Side chains at the interface: a minibinder for a DUF6673 protein

Our target is a DUF6673 domain-containing protein from Eubacteriales, and we may be looking at just one domain of it.

Target sequence: MSLFKFGNLEAEIDFTDVLFLENLEDAKQAMKEEAARVPKTGKTADIIRAQCQCYFNFFDRVIGEGAHEEMFQGKISLNACLDAADELLKFENDEATKLNGRYSEYTIQQHGNRQQRRNYNKQHGKKQNKGNVTYYRNGNR

The site is mostly helical. It combines nonpolar side chains such as Met31, Ile47, Ile48, Leu78, Leu82 and Leu89 with the lysines Lys28, Lys32 and Lys90 and the acids Asp83, Asp86 and Glu92. A loop contributes Lys40 through Gly42.

We begin with a 91-residue minibinder: SEEIRRQAVGLYGEFPELTLHLSGKDPRAAIEVQRELRASIDDPEGLRRLLERLDELRDRFEREGDPEAVRLIDELAEAIEEHIAQLEREQ

In silico complex, binder last:
């Protein structure tokens, strides 16, 4: 399991976790609804602030409350939000590639990875906690 | 201009839905479209090249039977066409 990193945030994300995937779909729907309410006219700074809030809410829903504060450090920048979205897409693609490689190579039997999978399953309990992703502050290291 | 900036902001606001939809099918295409849009946001010729890529993706997803991807691509392409027109009007 790899860490998603952006700004001061480091988060363990498993794109094969059902609770995570269900939460991701909910977050996408919420972002679509919030984006539809962003003003299309008015001061550009107000529009950008509203769009950034959509991204902040999205990352908090996907990763956990407080995630956007660690990611963006109080900066309200559409470019930073787009950079973060790009990093999440890259991370998802990289994890998908690793998963495909593991299935292609499992007949080789080179690593005992069952302990990692068992520990992952212990980390993902009941659906009551939508914050199934563990993240860390990276600012002290 | 303010209209150009507003259109660019609008393009960025719609883009995450397309990229998240594509991430399970073709995450490389999603990454490339995002990068090309950002790199070309003030460049009509770059945006036209992006429209050609979107046409190719659209045809592919139509053949694969993914009407949601086709819809998202059409919405983005339409907004890009309006943006090109505004950029050239203000040149």
């Amino acid at each position: 399991m790899s860490l998603f990193k952006f700004g001061n945030l480091e988060a363990e994300i498993d794109f094969t976790d059902v609770l995570f995937l269900e939460n991701l779909e909910d977050a996408k729907q919420a972002m679509k609804e919030e984006a539809a309410r962003v003003p299309k006219t008015g001061k550009t700074a107000d529009i950008i602030r509203a769009q950034c809030q959509c991204y902040f809410n999205f990352f908090d829903r996907v990763i956990g409350e407080g995630a956007h504060e660690e990611m963006f450090q109080g900066k309200i920048s559409l470019n930073a939000c787009l950079d973060a979205a790009d990093e999440l897409l890259k991370f998802e693609n990289d994890e998908a590639t690793k998963l495909n490689g593991r299935y292609s190579e499992y007949t080789i039997q080179q690593h005992g990875n069952r302990q990692q999978r068992r520990n992952y399953n212990k980390q993902h309990g009941k659906k009551q906690n939508k914050g199934n992703v563990t993240y860390y502050r990276n600012g002290n290291r | 201009s303010e209209e150009i900036r507003r259109q660019a902001v609008g393009l960025y606001g719609e883009f995450p839905e397309l990229t998240l939809h594509l991430s399970g099918k073709d995450p490389r295409a999603a990454i490339e479209v995002q990068r090309e849009l950002r790199a070309s946001i003030d460049d009509p010729e770059g945006l036209r090249r992006l429209l050609e890529r979107l046409d190719e993706l659209r045809d592919r997803f139509e053949r694969e039977g993914d009407p949601e991807a086709v819809r998202l691509i059409d919405e983005l392409a339409e907004a890009i066409e309006e943006h090109i027109a505004q950029l050239e009007r203000e040149q």

It faces the site mainly with its first two helices. Every structure and outcome here is a computer prediction of the interface, with no laboratory measurement behind it. Each design makes one swap in the binder and is compared with the best design so far.

With Arg35→Glu, the interaction is predicted to keep about the same strength. Arg35, on the binder's second helix, lies near the target's Lys90, so an acid might seem a way to turn repulsion into attraction. But the variant's placement is too uncertain to tell whether that happens, and we keep the starting design.

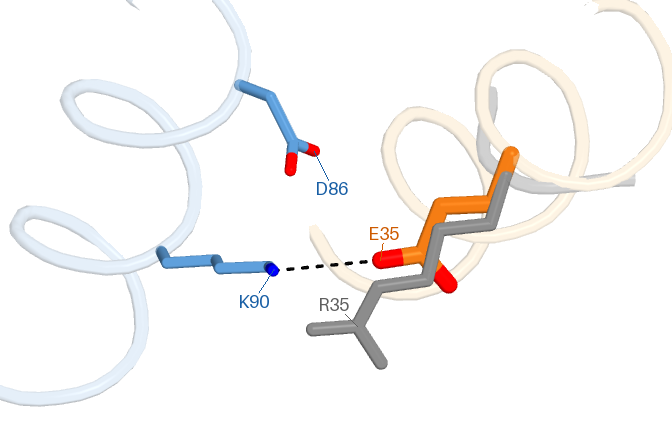
Arg35→Glu beside the target's Asp86 and Lys90, with the old side chain in gray, the new one in orange and target residues in blue. Only one of the repeated predictions is pictured each time, with dashes for its possible hydrogen bonds; a bond that most other predictions lack is treated as absent in the text.

Consider Tyr12→Lys, which is expected to worsen binding. From the first helix, the tyrosine rests against the target's Leu78 and Leu82. The lysine variant has no reliable docked position, but a flexible, charged chain is plausibly a poor substitute for a ring on those leucines. Tyr12 stays.

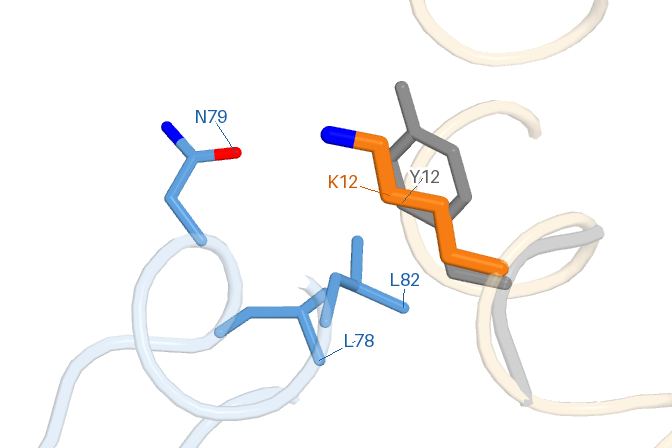
Tyr12→Lys, overlaid on the earlier pose, with the target's Leu78, Asn79 and Leu82.

For Gly10→Ile, predicted binding moves upward. The glycine, in the first helix, has no lasting contact, whereas isoleucine lies against the target's Lys40, whose long carbon chain can serve as a packing surface. The binder's Glu14 also gains a salt bridge to that lysine, and its Val9 reaches the target's Ile47. We carry Ile10 forward.

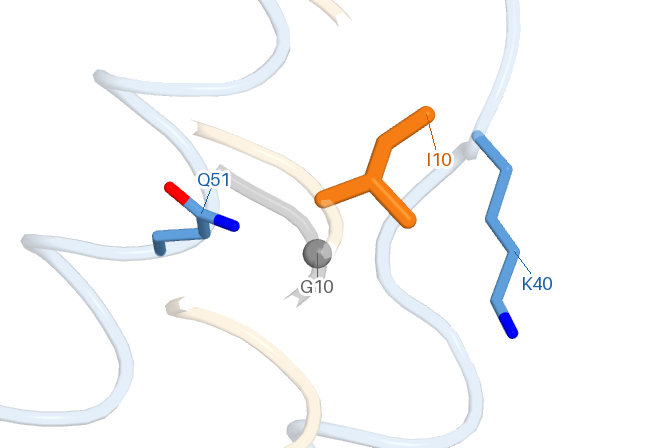
Gly10→Ile with the target's Lys40 and Gln51.

The Gln34→Phe variant shows improved binding in the model. On the second helix, glutamine hydrogen-bonds to the backbone of the target's Leu82 and touches Asp86. Phenylalanine gives up that bond and spreads across Leu82, Ala85, Asp86 and Leu89, suggesting that this largely nonpolar patch rewards broad coverage. The binder's Arg35 now meets the target's Asp86, while its Ala30 eases off Leu89. Phe34 joins the best design so far.

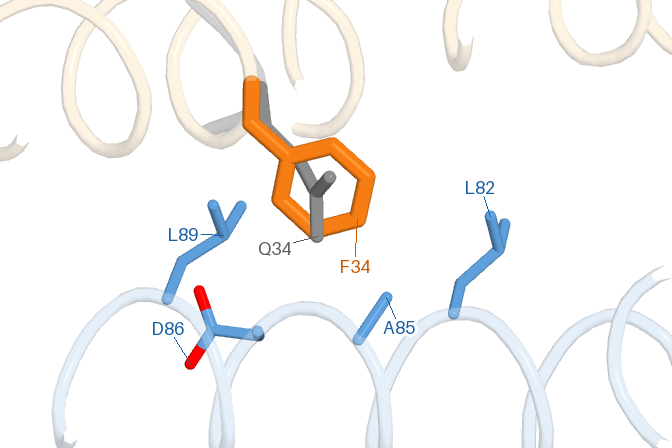
Gln34→Phe with the target's Leu82, Ala85, Asp86 and Leu89.

Phe34→Tyr comes out as unfavorable for predicted binding. The ring covers the same residues, and its hydroxyl even adds a hydrogen bond to the backbone of the target's Leu82. Perhaps taking that hydroxyl out of water costs more than the bond repays, though the contacts alone don't explain the loss. We keep phenylalanine.

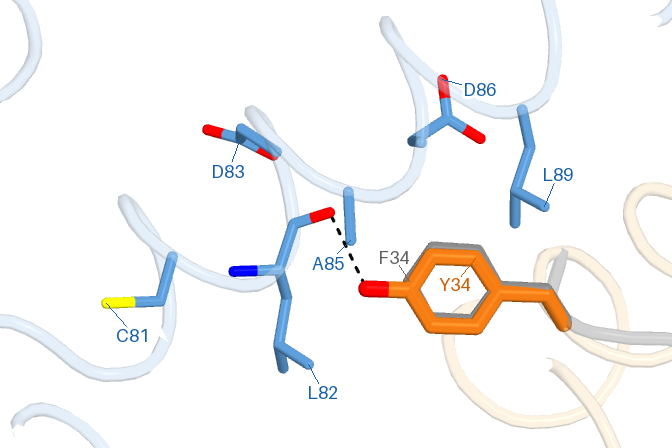
Phe34→Tyr with the target's Leu82, Ala85, Asp86 and Leu89 among the surrounding residues.

In this binder, Phe15→Leu boosts predicted binding by a large margin. Neither side chain at this first-helix position holds a contact with the target, and the one gain is the binder's Pro16 settling against the target's Tyr55. That hardly explains so large an effect, so leucine may be acting through the binder's own packing. We carry it forward.

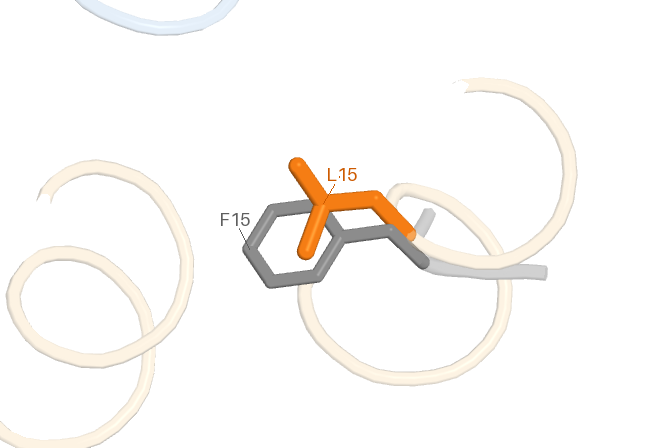
Phe15→Leu, with no target residue near enough to appear.

The modelled interaction loses a great deal of strength with Arg35→Pro. By now the arginine packs against the target's Asp86 and forms a salt bridge with it, while proline only grazes it. The binder's Ser23 and Arg28 also lose hydrogen bonds to the target's Glu92 and Asn93. Since glutamate was tolerated here in the starting design, I suspect proline's disruption of the helix matters beyond the lost charge. Arg35 stays.

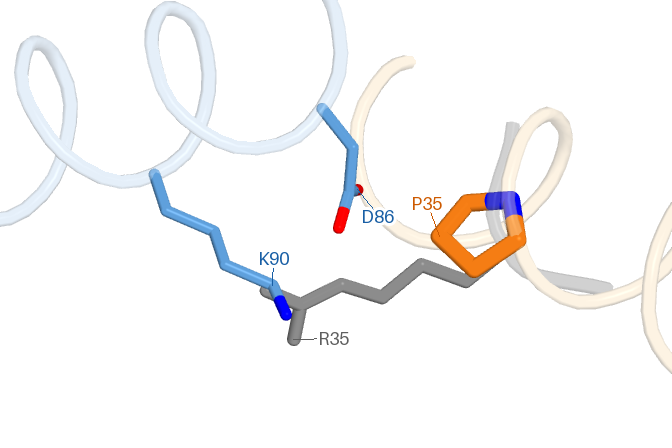
Arg35→Pro with the target's Asp86 and Lys90.

Take Ser23→Pro, which is expected to weaken binding sharply. From the loop between the first two helices, serine hydrogen-bonds to the target's Lys28 and Glu92. Proline trades those bonds for contact with Leu89, and the binder's Glu68 loses its salt bridge to the target's Lys32. A small polar group seems better suited to these charged neighbors, and we keep the serine.

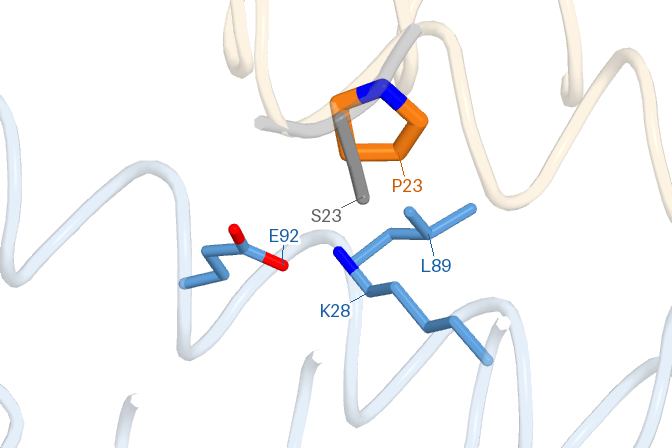
Ser23→Pro with the target's Lys28, Leu89 and Glu92.

With His21→Pro, predicted binding heads steeply downward. The histidine, late in the first helix, only brushes the target's Lys32, and proline has no persistent contact. Yet the interface rearranges: the binder's Leu15, Pro16 and Leu20 find new partners, while its Val9 leaves the target's Ile47 and Leu78 and its Glu68 leaves Lys32. Proline probably distorts the helix, so we retain histidine.

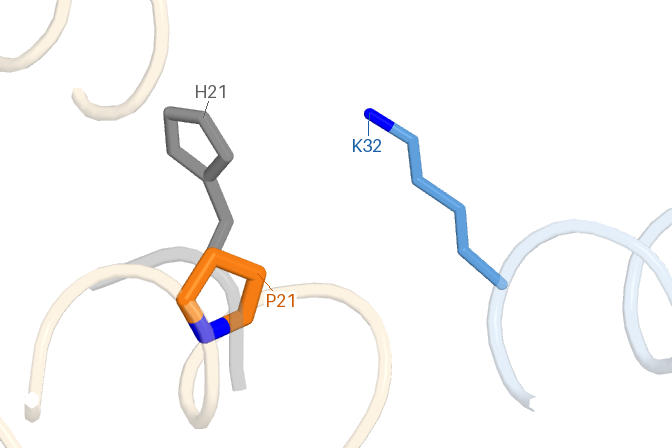
His21→Pro with the target's Lys32.

The Gly13→Glu variant shows greatly reduced binding in the prediction. This first-helix glycine makes only glancing contact with the target's Ala35 and Gln51. With glutamate, the complex has no trustworthy arrangement to inspect. My inference is that the helix passes too close to the target here to fit a side chain. Gly13 stays.

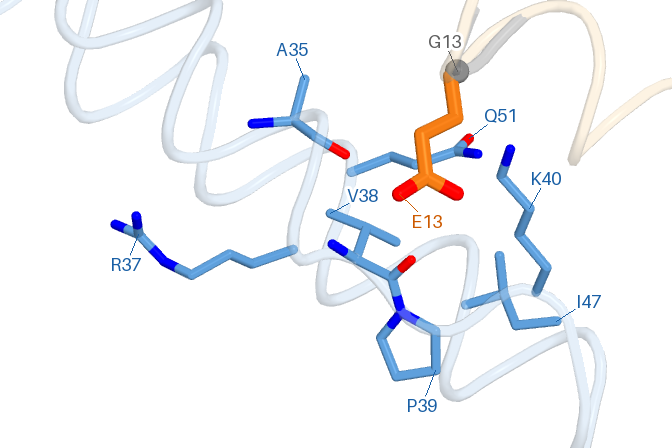
Gly13→Glu, overlaid on the earlier pose, with target residues including Ala35, Lys40, Ile47 and Gln51.

Phe34→Asn is computed to be strongly unfavorable. Asparagine makes a hydrogen bond to the target's Asp86 but gives up the ring's packing from Leu82 to Leu89, and the binder's Glu2 and Arg28 lose hydrogen bonds elsewhere. Glutamine, tyrosine and asparagine each offer a hydrogen bond here, and each trails phenylalanine. That points to nonpolar coverage as the priority, and we keep Phe34.

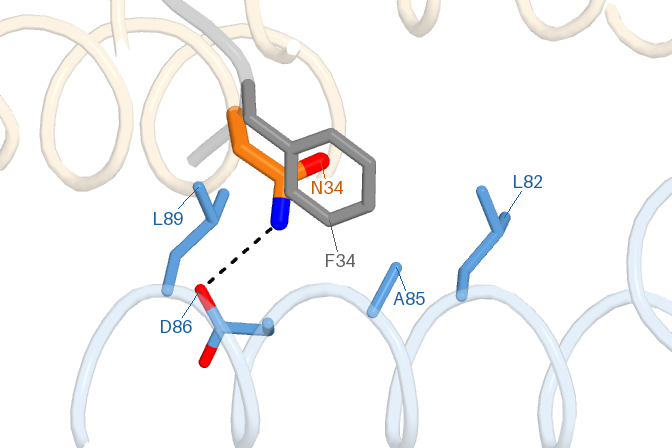
Phe34→Asn with the target's Leu82, Ala85, Asp86 and Leu89.

In this binder, Glu68→Ser greatly reduces predicted binding. Glutamate reaches from the fourth helix to form a salt bridge with the target's Lys32, and the short, neutral serine holds no contact. The binder's Glu17 pairs with that lysine instead, apparently without making up the loss. A link from this separate helix may be valuable in itself. Glu68 stays.

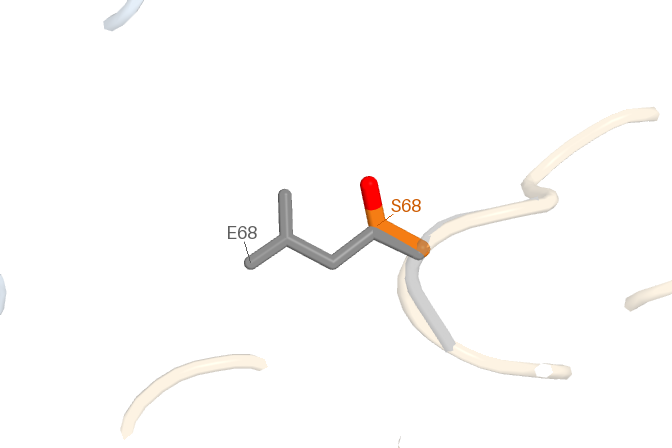
Glu68→Ser, with the earlier binder overlaid on the new pose and no target residue near enough to appear.

The predicted interaction loses strength with Ile10→Gly, which undoes an earlier swap. Packing against the target's Lys40 disappears, along with the salt bridge to it from the binder's Glu14. The binder's Glu2 and Arg6 also let go of the target's Thr44 and Ile47. So the comparison favors isoleucine in both directions, plausibly because it steadies this end of the helix, and we keep it.

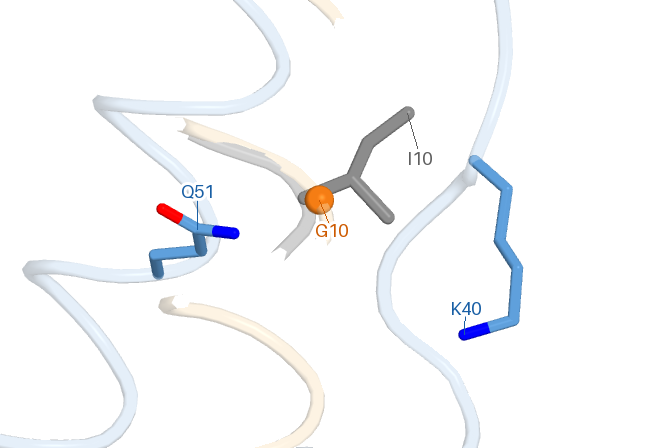
Ile10→Gly with the target's Lys40 and Gln51.

Consider Ser23→Lys, which is expected to worsen binding. In place of serine's hydrogen bonds, lysine forms a salt bridge with the target's Glu92 and packs against it and Leu89. But it also brings positive charge near the target's Lys28, and among other shifts the binder's Pro16 and Leu20 come off the target's Tyr55 and Phe58. Serine, which can partner either charge, again seems the better fit, and it stays.

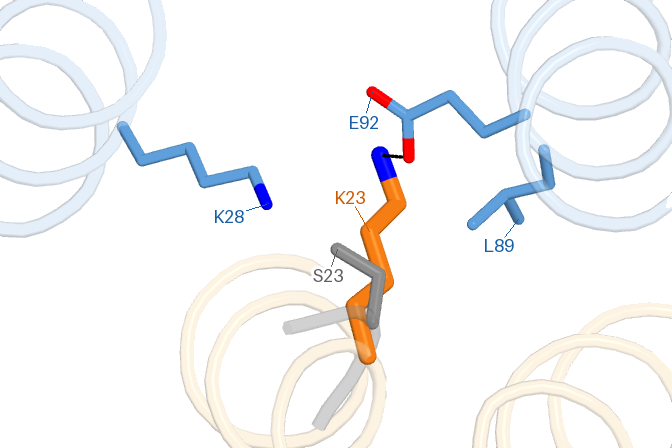
Ser23→Lys with the target's Lys28, Leu89 and Glu92.

For Thr19→His, the direction of predicted binding is sharply downward. Both side chains only skim the target's Leu89 from the first helix, and the one contact lost is a distant hydrogen bond from the binder's Glu2 to the target's Thr44. The ring may be awkward to accommodate, but the contacts leave this drop unexplained. We keep threonine.

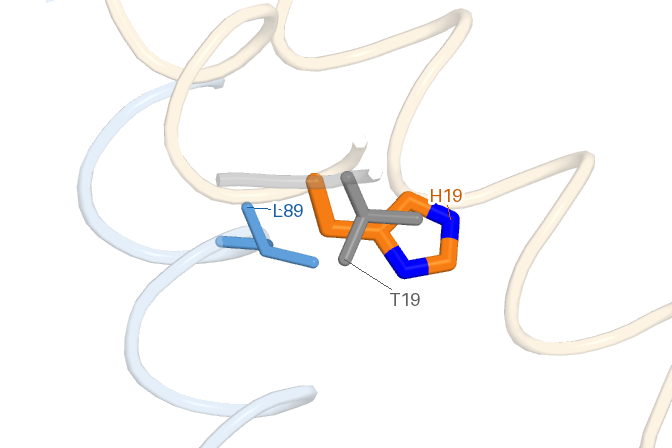
Thr19→His with the target's Leu89.

The Gly13→Val variant shows much poorer binding in the model. Glycine's light touch on the target's Ala35 and Gln51 again gives way to a complex that can't be placed with confidence. Valine is uncharged yet fares badly, as glutamate does, which suggests that space is the problem. Gly13 is retained.

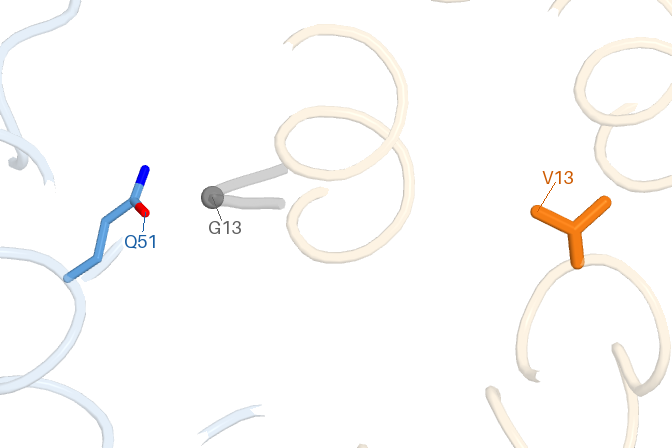
Gly13→Val, overlaid on the earlier pose, with the target's Gln51.

Ala30→Ile is predicted to be unfavorable. The alanine, on the second helix, just reaches the target's Leu89, and the larger isoleucine holds no contact at all. The binder's Thr19 and Ile31 gain packing, but its Arg6 and Pro16 lose some, and its Ser23 loses the bond to the target's Glu92. The added bulk seems to shift the fit, so alanine stays.

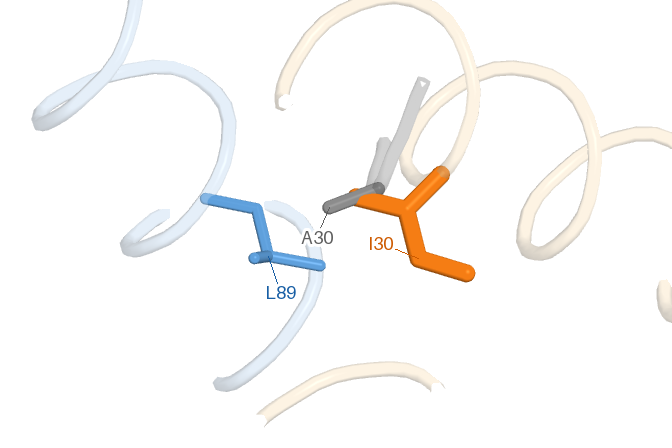
Ala30→Ile with the target's Leu89.

In this binder, Arg38→His cuts predicted binding severely. From the second helix, arginine lays its long chain against the target's Leu82 and forms a salt bridge with Asp83. Histidine is shorter and mostly neutral, so it probably can't do both jobs, although the variant's position is too uncertain to check. We keep Arg38.

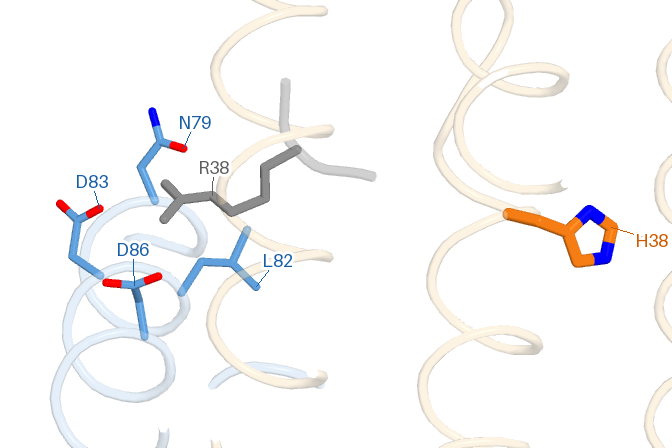
Arg38→His, overlaid on the earlier pose, with the target's Asn79, Leu82, Asp83 and Asp86.

The modelled interaction gains strength with Pro27→Thr. Early in the second helix, proline touches the target's Asn93, while threonine extends that packing to Leu89 and Glu92. Backbone hydrogen bonds appear from the binder's Ser23, Gly24 and Arg6 to the target's Lys28, Glu92 and Gly42, respectively. The binder's Pro16, Arg28 and Ile31 give up contacts, but a less rigid backbone may let the neighboring loop settle more closely. We carry Thr27 forward.

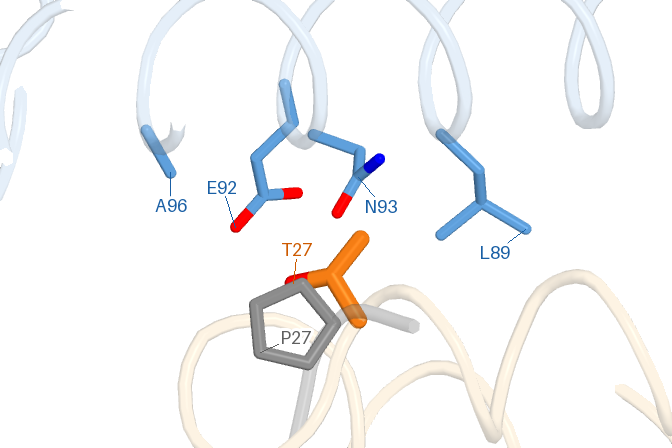
Pro27→Thr with the target's Leu89, Glu92, Asn93 and Ala96.

That gives us the best design overall, combining Gly10→Ile, Phe15→Leu, Pro27→Thr and Gln34→Phe. It is predicted to bind far better than the starting design, and its interface is modelled with confidence.

Final sequence: SEEIRRQAVILYGELPELTLHLSGKDTRAAIEVFRELRASIDDPEGLRRLLERLDELRDRFEREGDPEAVRLIDELAEAIEEHIAQLEREQ

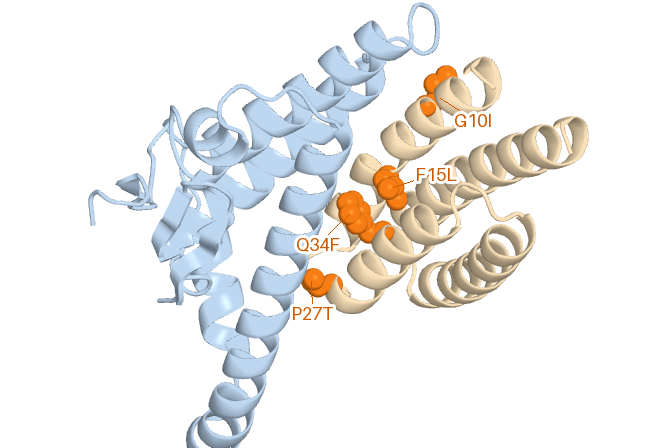
The whole final complex, with the target in pale blue, the binder in pale orange and the side chains that differ from the start as orange spheres.

So what does this target want from a binder? The predictions favor nonpolar packing along both helices: Ile10 against the target's Lys40, Tyr12 against its Leu78 and Leu82, and Phe34 across its Leu82 to Leu89 patch. The binder's Val9, Pro16, Leu20 and Ile31 add to that surface, though their alternatives are untested. Leucine is favored over phenylalanine at binder position 15, for reasons the contacts don't reveal.

Around that packing, the predictions favor long positive side chains at binder positions 38 and 35, facing the target's Asp83 and Asp86, with weaker evidence for 35. They favor an acid at 68, although its salt bridge to the target's Lys32 is not among the final modelled contacts. Near the binder's loop, they prefer small polar residues, with Ser23 bonding to the target's Lys28 and Thr27 lying against its Leu89, Glu92 and Asn93.

And they advise against a side chain at binder position 13, extra bulk at 19 or 30, lysine at 12 or 23, and proline at 21, 23 or 35. At position 34, they favor leaving out polar groups, even when those offer a hydrogen bond.